How can a small protein satisfy the backbone hydrogen-bonding groups of an exposed strand while also covering a neighbouring helix, whose greasy side chains lie beside charged ones? This is the problem posed by a site on bile acid 7-dehydroxylase 1/3 from Pseudomonadota.

Target sequence, possibly a single domain: MNFQIEGRVAVVTGGSSGIGFETLRLLLAEGARVAFCGRNQDKLDAALAQLREAFPQAEIVAARCDVLDAAQVAQFAAEVTQRFGGVDMLINNAGQGFVADFEQTPREALAA

Starting minibinder, 75 residues: RPVLTIRFSREVEDPDLSAFVVEIRPPDYRPPTERLVEFVVRVLSRVGGPDWRAEVEDVRVEGGVIRVRVVLRRR

Predicted starting complex, target first:
């Protein structure tokens, strides 16, 4: 499958299980760099370990984030931007507000 | 700047059927609609596993947004 996403950055909310986890696996198989979040640290750690075992050379960021908390979302978005330079793709399993934070980076370019 | 966005929403859940509406908002760089739909179906097929079949029930493109209805049915 060729989505032309090799090297592109994808963010997945709710990536510790279910739809989010399977999305991460497909993205990594296509060569994407990924960041994912969730509320449960133990599930995040387990998911990250499984992904690193399956894709040992992959670039993966995992962070605890309650997507209903705007400050945590902004912090996660900033971390992803700092490490990967931006976001090309967002898989949102957790809510509608998350997209706006990624579309507004850098903040200075939007706020001025 | 626009980001390619995919949002999965569960619409129906019962013992023999799960239905999802998937909203895809393409950015300036645009993978073909067929490839985006294929990606979504593969995700849901893996979630359902071997006892379930994922079927695309509807695809609509309105205002640059792709809405896909996917149904998981027990085999």
């Amino acid at each position: 499958m060729n989505f032309q996403i090799e090297g592109r950055v994808a963010v997945v909310t709710g990536g510790s299980s279910g739809i989010g986890f399977e999305t991460l696996r497909l993205l990594l198989a296509e060569g994407a760099r990924v960041a994912f979040c969730g509320r449960n640290q133990d599930k995040l750690d387990a998911a990250l370990a499984q992904l690193r075992e399956a894709f040992p050379q992959a670039e993966i960021v995992a962070a605890r984030c309650d997507v209903l908390d705007a400050a945590q979302v902004a912090q996660f978005a900033a971390e992803v931007t700092q490490r990967f330079g931006g976001v090309d793709m967002l898989i949102n399993n957790a809510g509608q507000g998350f997209v706006a934070d990624f579309e507004q980076t850098p903040r200075e370019a939007l706020a001025a | 700047r626009p980001v390619l966005t995919i949002r999965f929403s569960r619409e129906v859940e019962d013992p023999d059927l799960s239905a999802f509406v998937v909203e895809i908002r393409p950015p300036d760089y645009r993978p073909p609609t067929e490839r985006l739909v294929e990606f979504v179906v593969r995700v849901l097929s893996r979630v359902g596993g071997p006892d379930w079949r994922a079927e695309v029930e509807d695809v609509r493109v309105e205002g640059g947004v792709i809405r896909v209805r996917v149904v998981l049915r027990r085999r």

All structures and effects on binding here are computed predictions, not measurements. At the start, the binder's first strand pairs with target Asp88, Leu90 and Asn92, and its helix lies against the target's helix. Target residues are always marked as such; all others are the binder's.

## Step 1

Problem: Is the binder predicted to be worse after Arg7Val, Phe39Leu and Arg46Tyr than the starting design?

Solution: Yes, it is predicted to bind far worse. On the helix, Leu39 keeps target Phe3 and Leu26 but loses target Thr23 and Leu27. Tyr46 gives up target Leu26 and the salt bridge to target Glu22, and the pose shifts. Strand position 7 only grazes the target either way, so the helix mutations are the likelier cause. The start remains the running best.

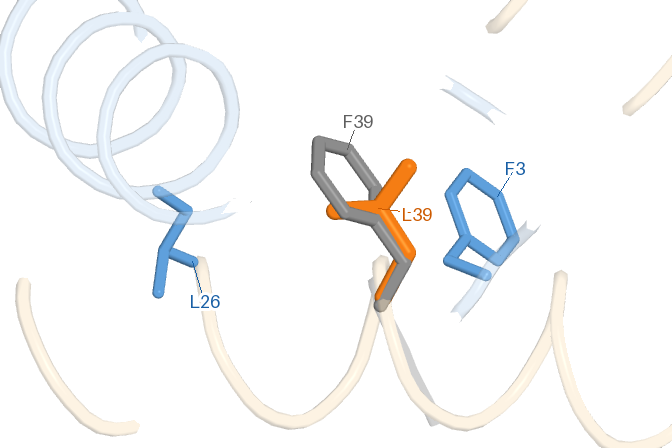
Phe39Leu with target Phe3 and Leu26, the old binder laid onto the new pose; the old side chain is gray, the new one orange and the target's residues blue. These views use one predicted model apiece and draw its polar contacts as dashes; the text counts only contacts that most of the models share.

## Step 2

Problem: How would you characterise the predicted outcome of Arg1Glu, Leu4Tyr, Ile6Val and Val47Thr?

Solution: Predicted binding is impaired, and the set is dropped. Strand positions 4 and 6 keep their backbone hydrogen bonds and packing partners, while loop position 1 loses only glancing contacts. On the helix, Thr47 trades target Glu22 for target Gly18. Added hydroxyls and a shorter Val6 may suit this greasy surface less well, but the contacts single out no cause.

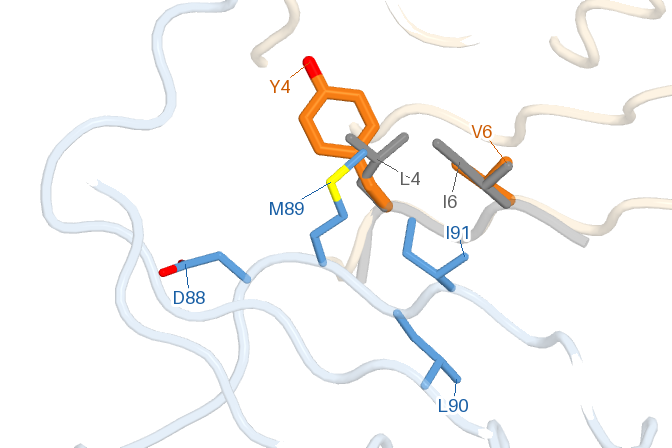
Leu4Tyr and Ile6Val with target Asp88, Met89, Leu90 and Ile91.

## Step 3

Problem: Is the binder expected to bind better with Arg7Ala, Phe8Ile and Arg46Met?

Solution: No, it is expected to bind worse, so the start stays. Ala7 remains marginal. On the strand, Ile8 gains a backbone hydrogen bond to target Asn92 but no longer reaches target Ile91. Met46 preserves arginine's packing without its salt bridge, and two other helix contacts disappear. Thinner packing and the lost charge may both contribute.

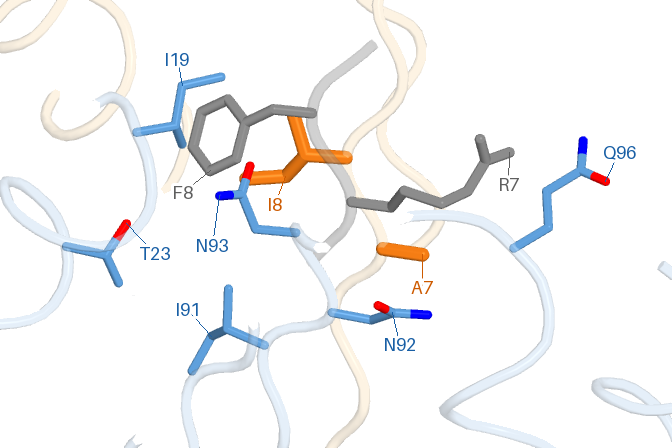
Phe8Ile and Arg7Ala with target Ile19, Ile91 and Asn92.

## Step 4

Problem: Could you check whether Arg1Pro and Glu11Val give the target a stronger predicted partner?

Solution: Yes, a stronger partner is predicted, and it becomes the running best. Neither Pro1 in the loop nor Val11 on the strand holds a target contact, so the effect is probably indirect. Elsewhere, Val3 gains target Val87, Phe39 gains target Ile5, and Arg42 forms a salt bridge with target Glu30. Tyr29 leaves target Arg8, and Phe39 leaves target Thr23.

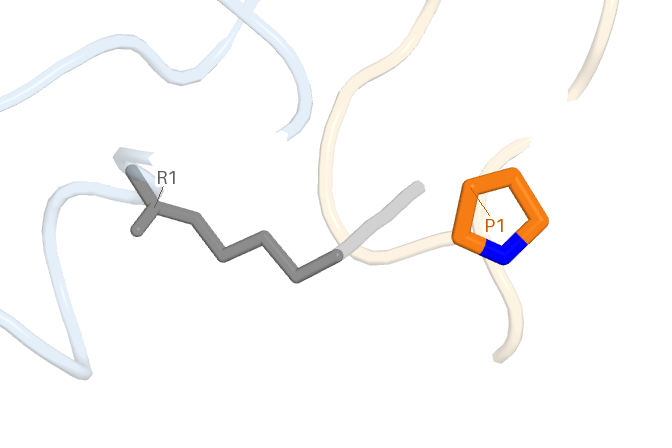
Arg1Pro, the old binder laid onto the new pose, with no target residue near enough to draw.

## Step 5

Problem: Do Pro2Gly, Thr5Arg, Arg7Asn and Leu17Ile make a worse predicted binder than the running best?

Solution: No, predicted binding is about the same, and the set is not kept. Strand position 5 exchanges target Val99 for target Leu90 and a salt bridge to target Glu103. Asn7 only brushes target Asn92, while Gly2 and Ile17 make no lasting contact. A new charge pair evidently does not guarantee a net gain.

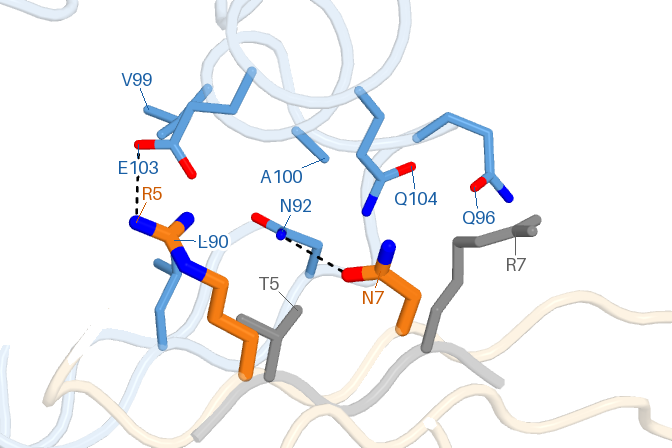
Thr5Arg and Arg7Asn with target Leu90, Asn92, Val99 and Glu103.

## Step 6

Problem: What is the modelled outcome of Pro2Lys and Leu4Trp?

Solution: Modelled binding is impaired, and both are discarded. Lys2 stays peripheral in its loop. Trp4 keeps the strand pairing and target Met89, but loses leucine's contact with target Phe3, as does Pro31. The bulky indole may fit this hydrophobic corner poorly.

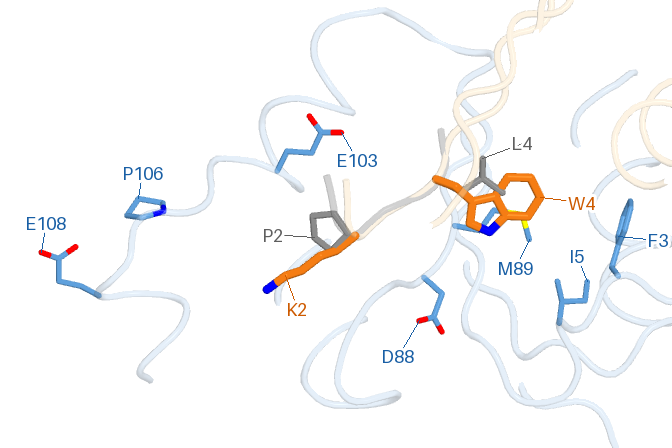
Leu4Trp and Pro2Lys with target Phe3, Asp88 and Met89.

## Step 7

Problem: Does predicted binding improve with Phe8Val and Arg42His?

Solution: No, it is predicted to be far worse, and neither is kept. Phe8 spans target Ile19 and Ile91, whereas Val8 makes only a backbone hydrogen bond to target Asn92. On the helix, His42 touches target Met1 and Leu26 but lacks the salt bridge to target Glu30. The pose shifts, plausibly because valine is too short to link the target's helix and strand.

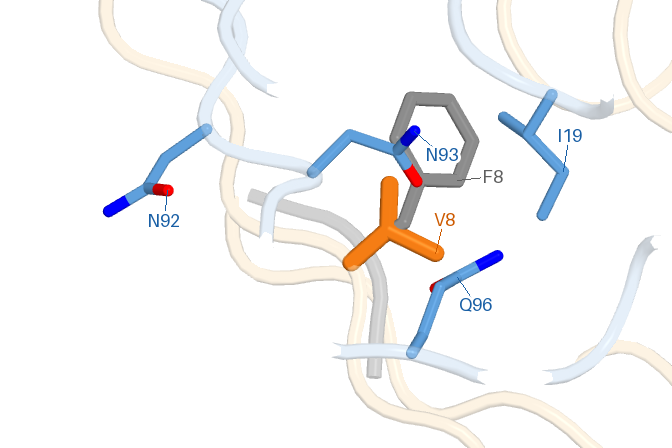
Phe8Val with target Ile19 and Asn92, the old binder laid onto the new pose.

## Step 8

Problem: Would Val43Gln, Leu44Met and Arg46Tyr give the target a stronger predicted partner?

Solution: No, a far weaker one is predicted, and it is set aside. In the running best, these helix positions cover target Thr23, Ile19, Glu22 and Leu26. The variant cannot be placed reliably on the target, so there are no new contacts to explain the result.

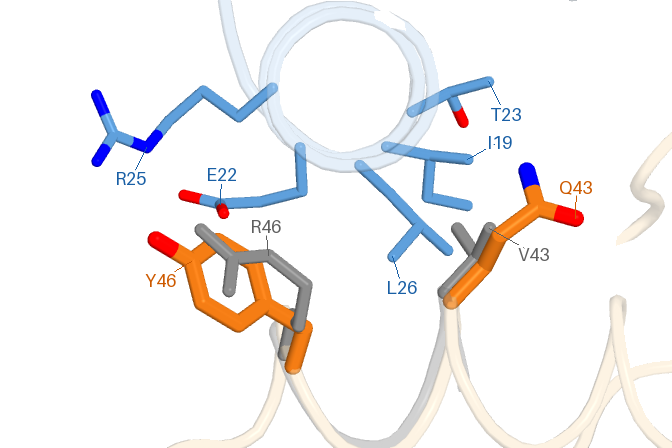
Val43Gln and Arg46Tyr, laid onto the earlier pose, with target Glu22, Thr23 and Leu26.

## Step 9

Problem: Is the binder expected to be worse after Ile6Leu, Arg7Lys and Pro31Ala?

Solution: Yes, it is expected to bind worse, so the running best stands. Leu6 retains the strand pairing and target Ile91, loop residue Ala31 still meets target Phe3, and Lys7 adds a hydrogen bond to target Gln96. The contacts do not explain the decline.

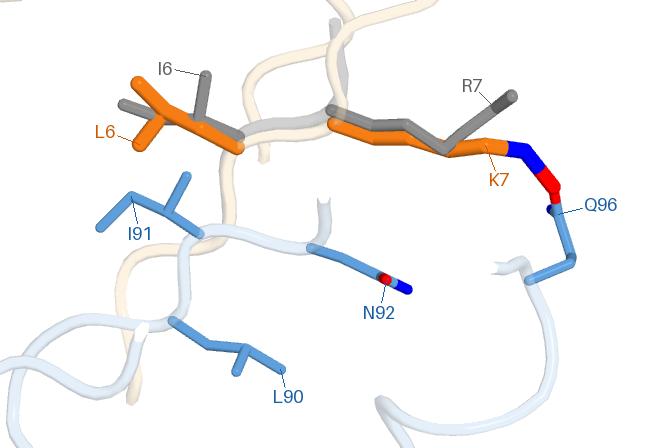
Ile6Leu and Arg7Lys with target Leu90, Ile91, Asn92 and Gln96.

## Step 10

Problem: How do Leu4Lys, Arg7Tyr, Pro31Trp and Phe39Leu affect predicted binding?

Solution: Predicted binding is greatly impaired, and the set is rejected. Leu39 loses target Ile5, Leu27 and Met89, and Lys4 loses target Phe3. In a shifted pose, Tyr7 reaches target Asn92 and Val99, and Trp31 moves from target Phe3 to target Ile5, Arg8 and Met89. These additions apparently cannot replace the central hydrophobic packing.

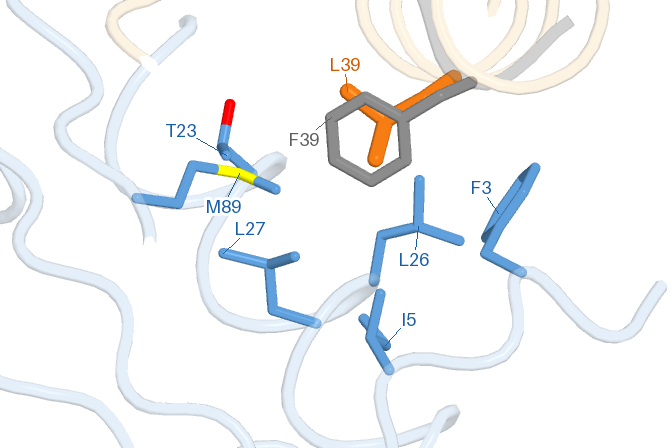
Phe39Leu with target Phe3, Ile5, Leu26, Leu27 and Met89.

## Step 11

Problem: Does the modelled binder bind better with Val3Ala, Pro15Leu, Phe39Leu and Val47Ala?

Solution: No, modelled binding is far worse, and nothing carries forward. Of the aromatic ring's partners, Leu39 keeps only target Phe3. In the loops, Ala3 exchanges target Val87 and Met89 for target Asp88, and Leu15 stays off the interface. Ala47 keeps target Ile19 but loses target Glu22. Phe39Leu is the recurring suspect, though it is never tested alone.

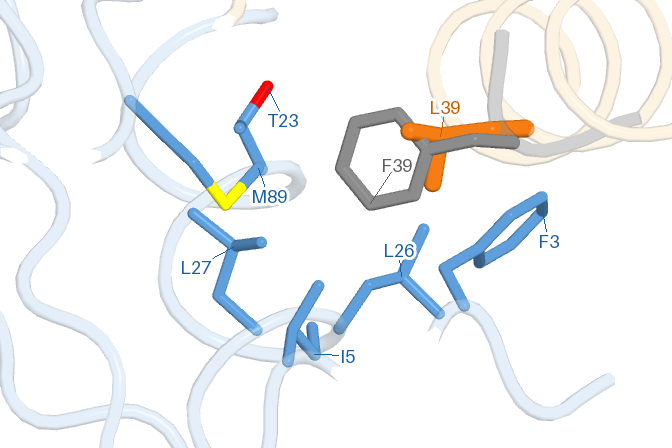
Phe39Leu with target Phe3, Ile5, Thr23, Leu26, Leu27 and Met89.

## Step 12

Problem: Could you check whether Ile6Val, Leu44Ala and Val47Phe make a stronger predicted partner?

Solution: No, the predicted partner is far weaker and is dropped. Val6 keeps its strand contacts, but Ala44 no longer reaches target Ile19. Phe47 lies against target Gly18 and Ile19, leaving target Glu22. A large ring at 47 seems no substitute for leucine one helical turn earlier.

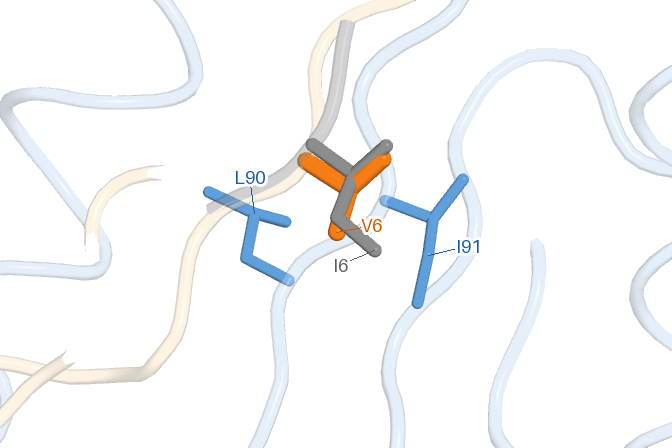
Ile6Val with target Leu90 and Ile91.

## Step 13

Problem: Is predicted binding worse after Thr5Arg, Arg7Asn and Trp52Phe?

Solution: No, it is predicted to be better, and this becomes the running best. Asn7, a short amide, hydrogen-bonds to target Asn92, and Phe8 adds a backbone bond to the same residue. Arg5 leaves target Val99 and just skims target Leu90, while Phe52 on the third strand has no stable target contact. Tighter strand pairing may help, but step 5 includes the same mutations at 5 and 7 without a gain, so the accompanying mutations appear to matter.

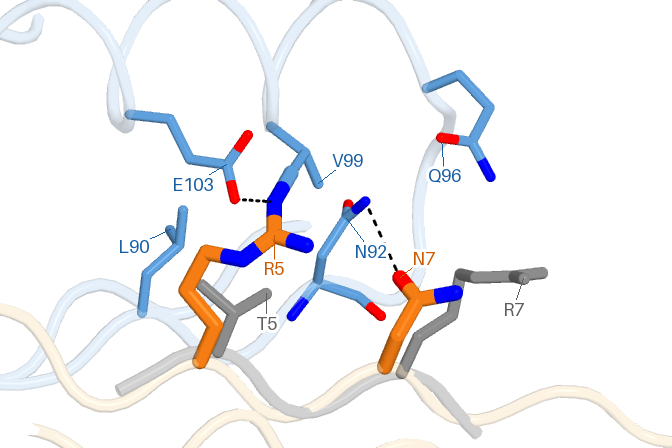
Thr5Arg and Arg7Asn with target Leu90, Asn92, Gln96 and Val99.

## Step 14

Problem: How would you characterise the computed outcome of Arg35Ala, Val43Ala, Val47Ala and Glu62Ser?

Solution: Computed binding improves, and all four join the running best. On the helix, Ala35 rests against target Asn2 and Phe3, which arginine only grazes. Ala43 keeps target Thr23 and Ala47 keeps target Ile19, while they release target Leu26 and Glu22 respectively. Ser62 is off the interface, and Arg42 loses its salt bridge. Small side chains may let the helix sit more snugly, and alanine favors helices, but no single mutation can take the credit.

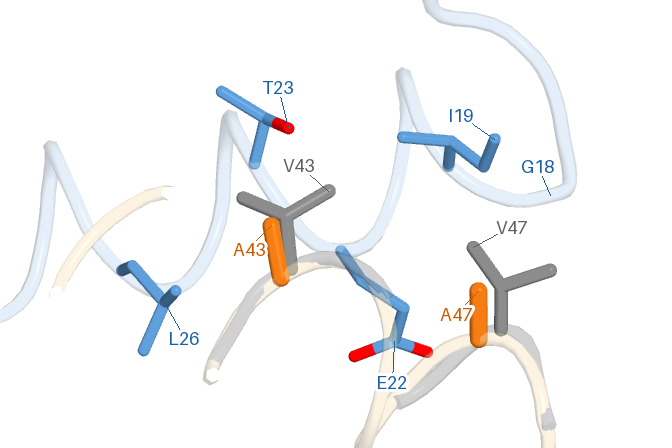
Val43Ala and Val47Ala with target Ile19, Glu22, Thr23 and Leu26, the old binder laid onto the new pose.

## Step 15

Problem: Is the binder predicted to bind better with Val3Arg, Ile6Met and Phe39Gln?

Solution: No, the prediction is far worse, and the running best holds. The binder adopts a different pose. Arg3 loses valine's contacts, and Met6 abandons the strand pairing for target Val11, Phe76 and Ala77. Gln39 hydrogen-bonds to the backbone of target Phe3 but leaves the target's helix. Polar groups probably serve the greasy sites at 3 and 39 poorly.

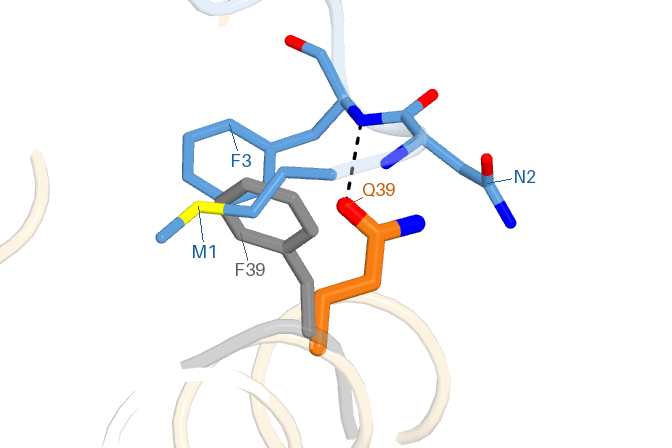
Phe39Gln with target Met1, Asn2 and Phe3, the old binder laid onto the new pose.

## Step 16

Problem: Do Tyr29Glu, Pro31Ile, Ala35Phe and Ala43Leu give the target a stronger predicted partner?

Solution: No, a weaker one is predicted, and it is not kept. In the loop, Glu29 loses target Arg8 despite their opposite charges, while Ile31 keeps target Phe3. Phe35 loses target Phe3. Leu43 adds target Leu26, but Phe39 loses target Thr23, suggesting that extra bulk disturbs the seating of the helix.

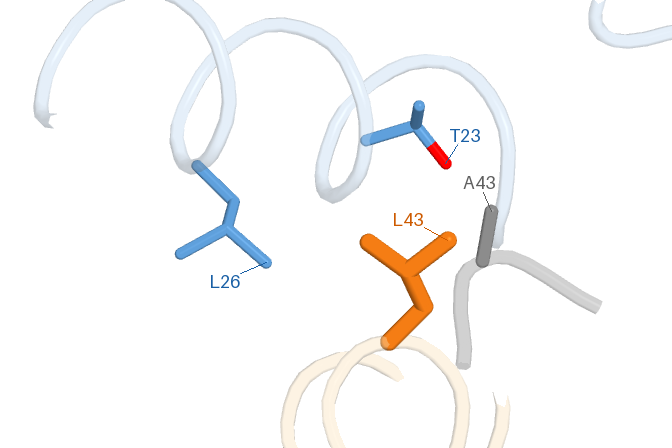
Ala43Leu with target Thr23 and Leu26.

## What the target wants

The overall best comes from step 14 and carries the mutations of steps 4, 13 and 14. It is predicted to bind far better than the start, with a confidently modelled interface.

Final sequence: PPVLRINFSRVVEDPDLSAFVVEIRPPDYRPPTEALVEFVVRALSRAGGPDFRAEVEDVRVSGGVIRVRVVLRRR

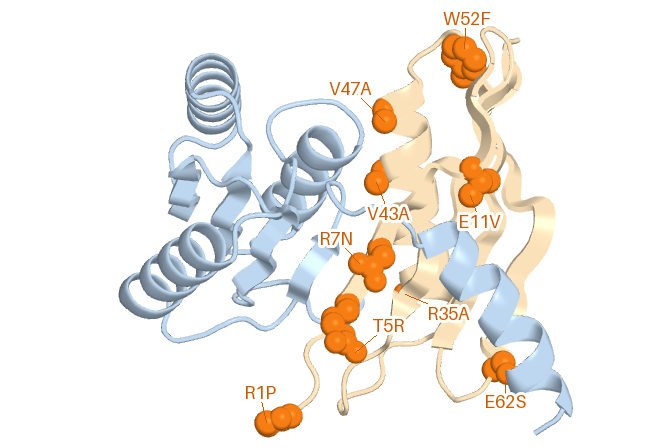
The final complex, with the target pale blue, the binder pale orange and side chains that differ from the start as orange spheres.

The predictions favor a strand whose backbone pairs with target Asp88, Leu90 and Asn92. Along it, aliphatic Val3, Leu4 and Ile6 cover target Met89 and Ile91, Asn7 offers a hydrogen bond, and aromatic Phe8 spans target Ile19 and Ile91. On the helix, they favor aromatic Phe39 across target Phe3, Thr23, Leu26 and Leu27, hydrophobic Leu44 on target Ile19, and the long Arg46 over target Glu22 and Leu26, with alanines at 35, 43 and 47.

They disfavor sets that shrink 8, 39 or 44, put polar groups on the hydrophobic contacts, or add bulk at 4 or the alanine positions. Salt bridges are a less dependable guide than this packing. Because the mutations come in groups, each positional preference remains an inference.